The binder covered a largely helical surface on a bacterial nucleotidyltransferase domain-containing protein. Aromatic and aliphatic side chains lined the target's helices there, and acidic residues lay along the neighbouring strands and loop. Nothing was measured experimentally: all structures and binding effects were computational predictions.

Target sequence: MEAEDPAELIEKIRQCCSREQAILAAYIFGSGAAGRMRATSDVDVAVWVAPEHEDDFPFLAFAADLDRECRRTVDLVLLNRAGELLKYQVRRHGRLIFERDPRRRRQFEVSSRKRFEDFLYLHKRYMRKVL

Starting binder, a three-helix minibinder of 66 residues: QDGDIFYNTAKELVDEGYDQGTKARVIKKNIANYVELGVITAEQAEKASALLSAAFDEVLEERANQ

Co-folded model of the target and the binder:
């Protein structure tokens, strides 16, 4: 079996995303992308779907499509439901690979940054109490 | 009051699909992020890791009993 070209893998993910109208943006991310890629084989993918479709997005079916098309395990995250730290990691270290609605994505990112500031304040306060 | 941040963090991680097989990796990544962001100091990392690990086990046990 031939080694898979990273650009080919990203294009397969992009094509899967394009077939799902609810997906407005997708990112690759994870510790492997930070130069430790050589130590891992998994690909972390985050998708952000239109909020009006969050509850009916076929997450498991889409995850199966990704695994099949990429011929490997893809660690899929629904960014809409992710915790604030994971959203921060995707913004900071992730790479945008698919985008359908740039304006809505930017609005999501601005809102997420504001929520992350609150997250940091609360977590610092809590940690001072317990550590 | 503020709630248990370690327990709530563990719930989020399990909801995202992490399990016993990925536990060590995801805890290490979370604690490293806390140090990077100034949420904890490097000296506090070991204690924080132990607390998150215990919370992770608690959540997994709770989900297994549902």

Each design was built on the best one so far, called the baseline. All changes were made in the binder.

## Design 1: D4N/N33A

The binder's loop residue D4 hydrogen-bonded to target Y126, while N33, in helix 2, lay against target L85 and Q89 and hydrogen-bonded to the latter. The predicted affinity of D4N/N33A came out ahead of the starting binder's, making it the baseline.

N4 kept its hydrogen bond, and A33 kept only the packing. Binder N30 now met target L85, Y34 reached target F119, and the backbone of K29 bonded to target Q89. The smaller alanine may have let helix 2 settle closer, though removing the charge of D4 could also have helped.

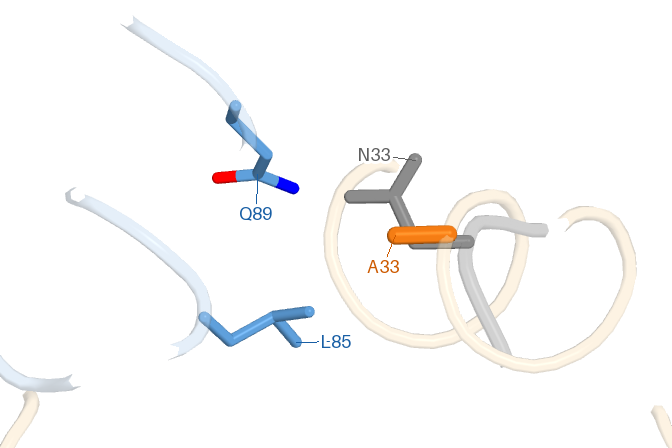
N33A beside target L85 and Q89, with the old side chain gray, the new one orange and target residues blue. Dashes in these pictures mark polar contacts in a single prediction; the description keeps to bonds found in a majority of the models.

## Design 2: E36I/L37F

In helix 2, E36 formed a salt bridge with target R92 and a hydrogen bond with H93, and L37 nestled against target Y88, F116 and L120. The modelled grip of E36I/L37F was far looser than before.

No reliable bound arrangement emerged. Isoleucine could not replace the polar bonds, and phenylalanine may have crowded the leucine's site.

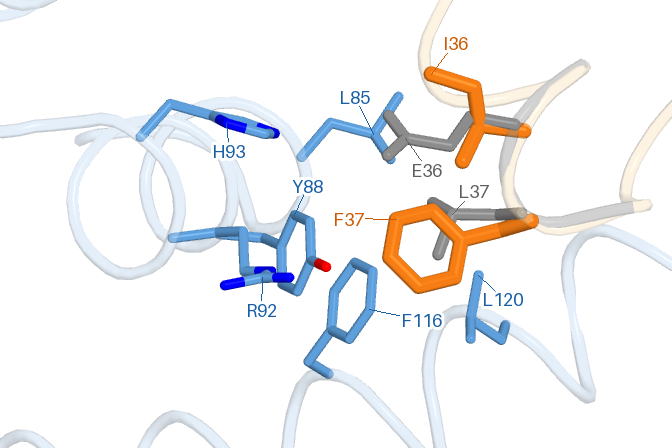
E36I and L37F with target Y88, R92, H93, F116 and L120.

## Design 3: K29H/Y34L

Binder K29, in helix 2, paired with target D44 and bonded through its backbone to Q89. On the same helix, Y34 touched target L85, F119, H123 and M127, hydrogen-bonding to H123. K29H/Y34L was predicted to loosen the binder's hold greatly.

The variant could not be placed with confidence. Histidine, shorter and mostly neutral, was probably a poor partner for aspartate, and leucine lacked tyrosine's broad ring and hydroxyl.

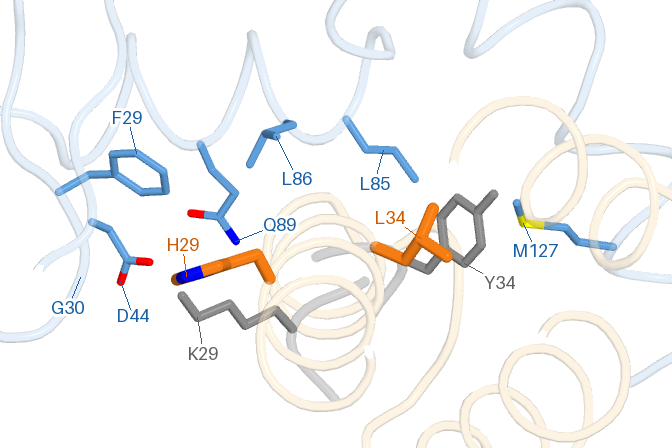
K29H and Y34L with target D44, L85, Q89 and M127.

## Design 4: V39S/L51W

V39, in the loop after helix 2, rested on target H123, K124 and M127, whereas L51, in helix 3, only grazed target L131. Between V39S/L51W and the baseline, the predicted binding advantage went to the baseline by a wide margin.

The complex was left uncertain. Serine may have surrendered useful nonpolar contact, or the bulky tryptophan may have disturbed the binder's own packing.

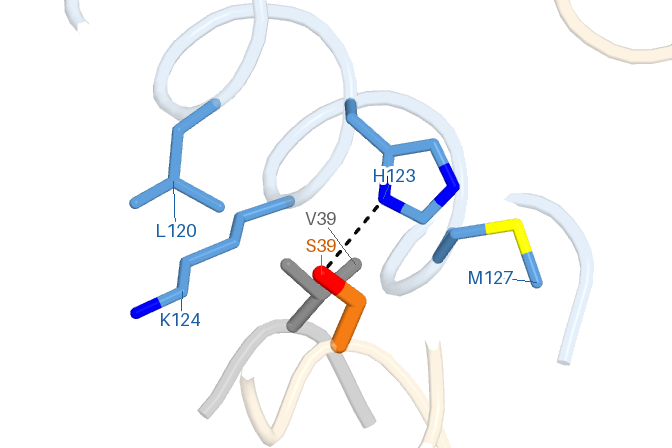
V39S with target L120, H123, K124 and M127.

## Design 5: L37Y/V39M

Binder L37 sat against target Y88, F116 and L120, and V39 against target H123, K124 and M127. In the prediction, L37Y/V39M severely impaired binding.

No dependable model of the complex resulted. Both replacements were larger, which suggested limited room where helix 2 turned into the loop.

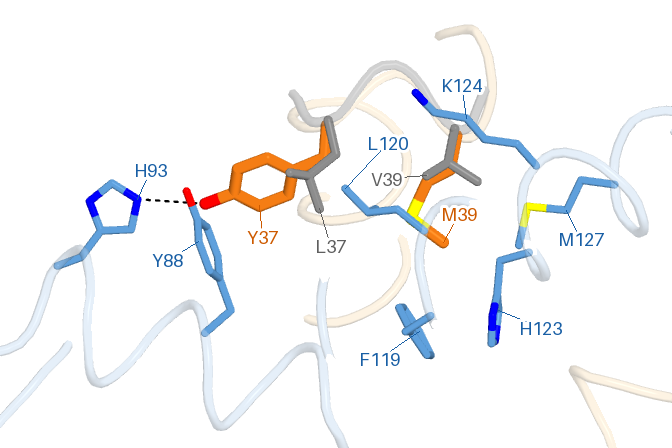
L37Y and V39M with target Y88, F119, L120, H123, K124 and M127.

## Design 6: E16V/K47Q

E16, in helix 1, touched target A82 and hydrogen-bonded to the backbone of G83. K47, in helix 3, leaned on target L131. The computed affinity of E16V/K47Q exceeded the baseline's, and both changes were carried forward.

V16 lost the hydrogen bond but packed against target V77, R81 and A82, while Q47 stayed on L131. A compact nonpolar group plausibly suited this patch better than a carboxylate, although the glutamine's share was not separated.

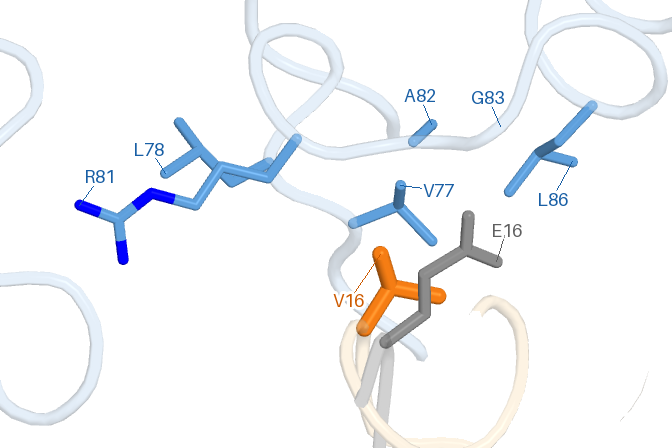
E16V with target V77, R81, A82 and G83.

## Design 7: E12D/V16E

Both positions lay in helix 1, with E12 against target G83 and V16 against target V77, R81 and A82. The predicted grip of E12D/V16E was much looser than before.

D12 still touched G83. E16 regained its bond to that residue's backbone and met A82 and L86, but left V77 and R81, and binder N30 parted from target L85. This agreed with a preference for valine at 16, though shortening residue 12 may have contributed.

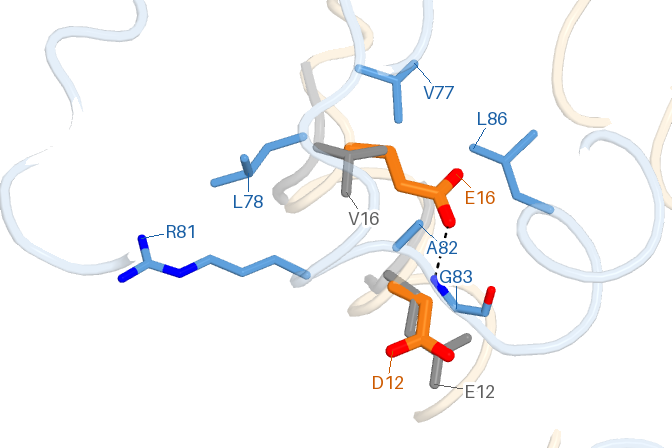
E12D and V16E with target V77, R81, A82, G83 and L86.

## Design 8: N4Y/E36W

N4, in the opening loop, hydrogen-bonded to target Y126, and E36, in helix 2, to target H93. The computed effect of N4Y/E36W was a far weaker hold.

The binder found no convincing position on the target. Large rings had replaced polar side chains, and probably could not reproduce the geometry of their bonds.

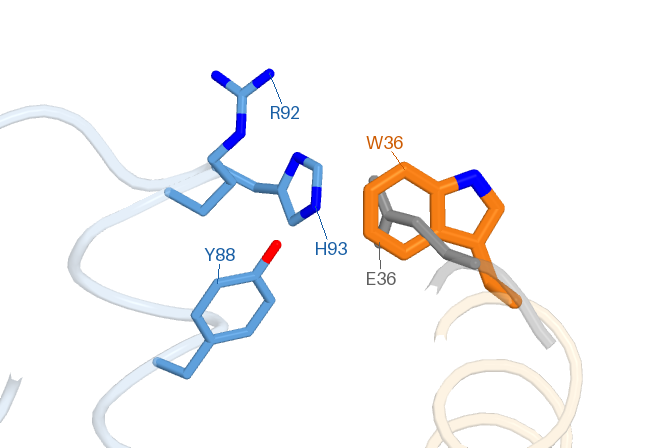
E36W with target Y88, R92 and H93.

## Design 9: E36Q/L37I

Binder E36 bonded to target H93, and its neighbour L37 contacted target Y88, F116 and L120. When E36Q/L37I was set against the baseline, predicted binding favored the baseline.

I37 kept the same partners, but Q36 merely brushed H93. Binder Y34 lost its hydrogen bond to target H123, and V39 its contact with target K124. Losing the charge, or moving the side-chain branch nearer the backbone, may have shifted helix 2.

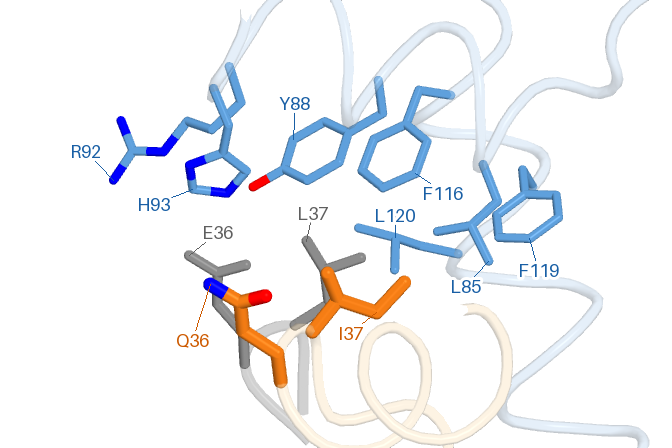
E36Q and L37I with target Y88, R92, H93, F116 and L120.

## Design 10: D2N/Q44M

D2, near the binder's N terminus, formed salt bridges with target R125 and K129. Binder Q44, in helix 3, lay on target L131. D2N/Q44M was predicted to impair binding.

N2 made no lasting contact, and M44 simply remained on L131. The lost charge pairing seemed the likelier cause, with methionine finding no new partner to compensate.

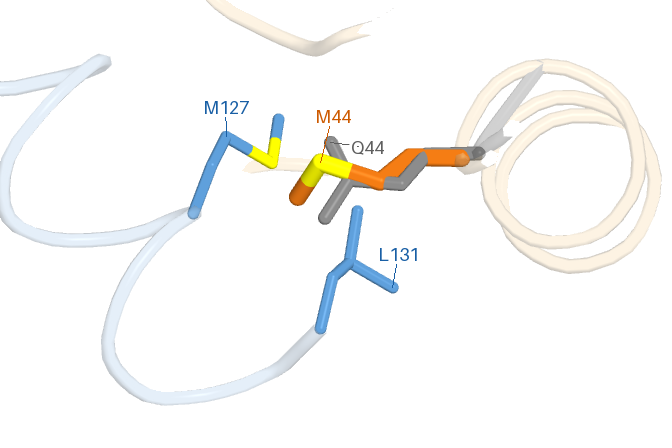
Q44M with target M127 and L131.

## Design 11: N8L/A45S

Neither N8, in helix 1, nor A45, in helix 3, touched the target consistently. The predicted affinity of N8L/A45S came out ahead, and it became the baseline.

L8 and S45 also lacked stable contacts, so the interface did not explain the gain. Leucine favors helices more than asparagine does and might have steadied helix 1.

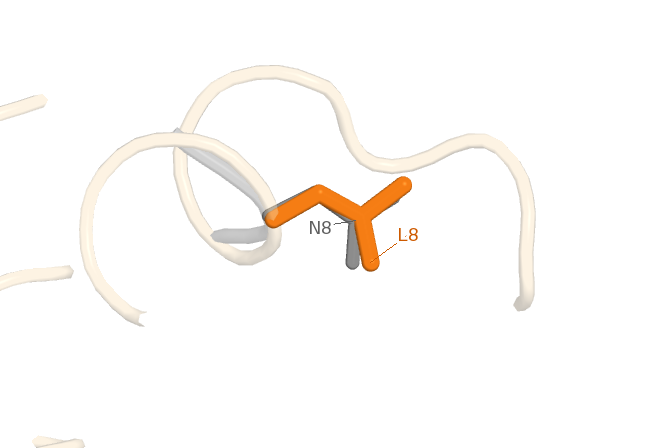
N8L, with no target residue close enough to be drawn.

## Design 12: F6W/Q44V

F6, in helix 1, packed against target Y126 and M127, and binder Q44 against target L131. The modelled grip of F6W/Q44V was far looser than before.

W6 touched M127 and L131 but not Y126, while V44 stayed on L131. Binder I5 reached target M127, and the backbone of L37 bonded to target K124. However, the hydrogen bonds from N4 to target Y126 and from Y34 to target H123 disappeared. The larger ring may have pushed the binder out of register, and valine's low helix propensity could have added to the cost.

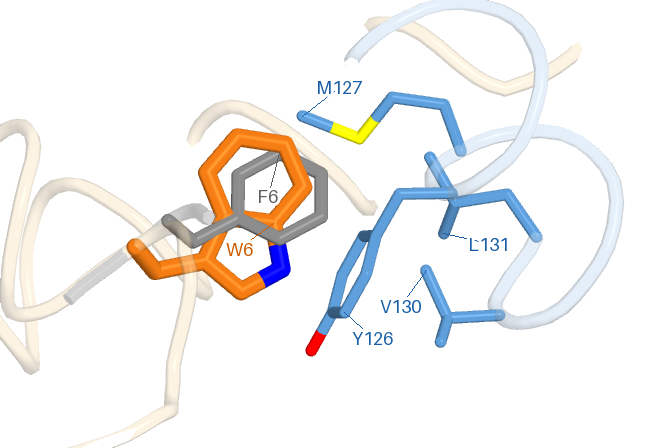
F6W with target Y126, M127, V130 and L131.

## Design 13: N4E/R25K

Binder N4 hydrogen-bonded to target Y126. R25, in helix 2, lay against target D42 and formed salt bridges with D42, D44 and D75. N4E/R25K weakened the predicted hold sharply.

E4 had no persistent partner, and K25 kept D44 and D75 but lost D42. Binder F6 left target Y126, while I5 gained target M127. Lysine's amine probably could not span the acidic cluster as arginine's broad guanidinium had, and glutamate may have been too long for position 4.

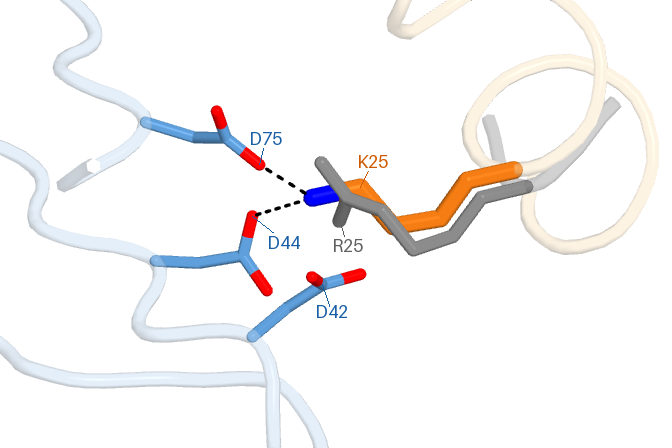
R25K with target D42, D44 and D75.

## Design 14: F6Y/L37V

Binder F6 rested on target Y126 and M127, and L37 on target Y88, F116 and L120. In computed binding, the baseline held a large advantage over F6Y/L37V.

No trustworthy placement was obtained. Valine may have underfilled the leucine's site, or the added hydroxyl at 6 may have fitted poorly against the target.

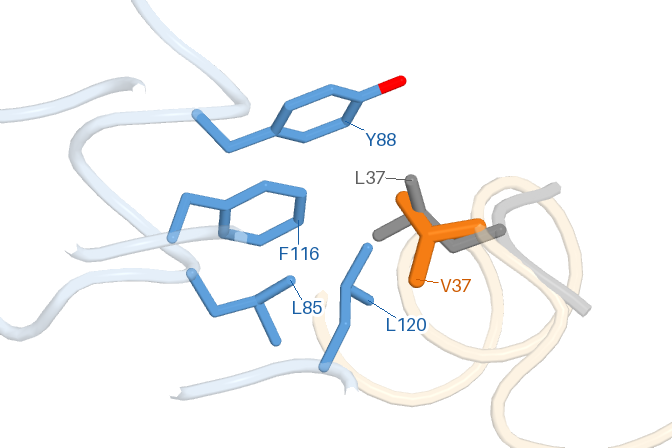
L37V with target L85, Y88, F116 and L120.

## Design 15: Y18R/L37Y

Y18, in the loop after helix 1, covered target V77, while L37 met target Y88, F116 and L120. The prediction for Y18R/L37Y was a major impairment of binding.

The binding mode was unresolved. L37Y had now fared badly alongside different companion changes, which pointed to an ill-fitting ring, although arginine also brought charge to a nonpolar contact.

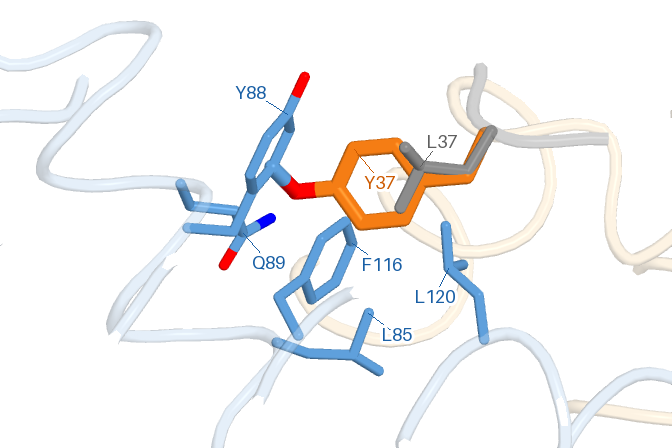
L37Y with target L85, Y88, Q89, F116 and L120.

## Design 16: I5K/E36Q

I5, in helix 1, packed against target H123 and Y126, to which E36 added hydrogen bonds with target Y88 and H93. The predicted affinity of I5K/E36Q fell far behind the baseline's.

K5 kept isoleucine's partners, but Q36 hardly reached H93. Binder F6 gained target L131 and E12 gained G83, while N30 lost target L85, A33 lost Q89, and Y34 lost its bond to H123. That bond had also vanished in design 9, hinting that glutamate at 36 helped seat helix 2. Burying part of a lysine may have cost more still.

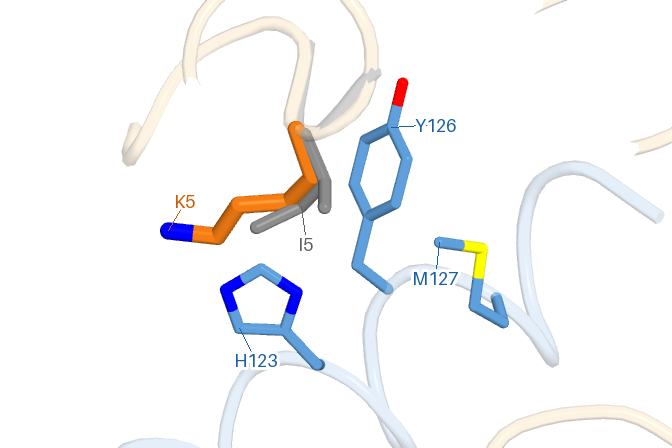
I5K with target H123, Y126 and M127.

## What the target favored

Design 11 was the best overall, carrying D4N/N8L/E16V/N33A/A45S/K47Q. It was predicted to bind far better than the starting binder, with a confidently modelled interface.

Final sequence: QDGNIFYLTAKELVDVGYDQGTKARVIKKNIAAYVELGVITAEQSEQASALLSAAFDEVLEERANQ

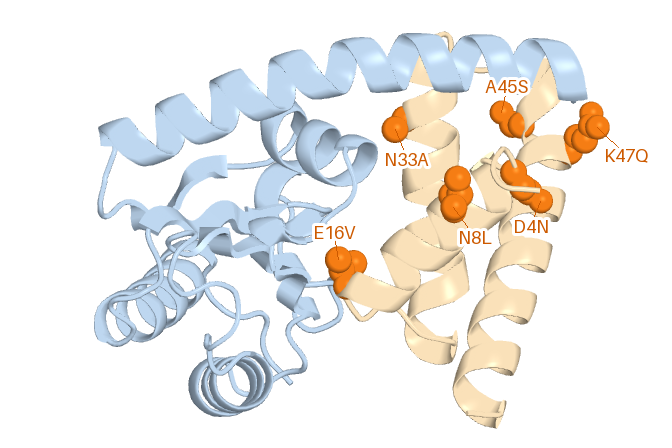
The final complex, with the target pale blue, the binder pale orange and side chains that differ from the start as orange spheres.

Changes always came in pairs, so preferences at single positions remained inferences. The predictions favored a closely fitted helix 2: alanine at 33 against target L85 and Q89, tyrosine at 34 reaching target F119 and H123, and leucine at 37 against target Y88, F116 and L120. Around it, they favored nonpolar side chains of the right size, with I5, F6 and V39 along the target helix bearing H123, Y126 and M127, and V16 and Y18 near target V77, R81 and A82.

The favored polar contacts were arginine at 25 and lysine at 29 facing the target's aspartates, glutamate at 36 toward target Y88 and H93, asparagine at 4 for target Y126, and aspartate at 2 near target R125 and K129. Glutamines at 44 and 47 sufficed beside target L131.

The predictions argued against larger rings at 6, rings or beta-branched residues at 37, bulky or polar replacements at 39, and removing the charges at 2, 29 and 36.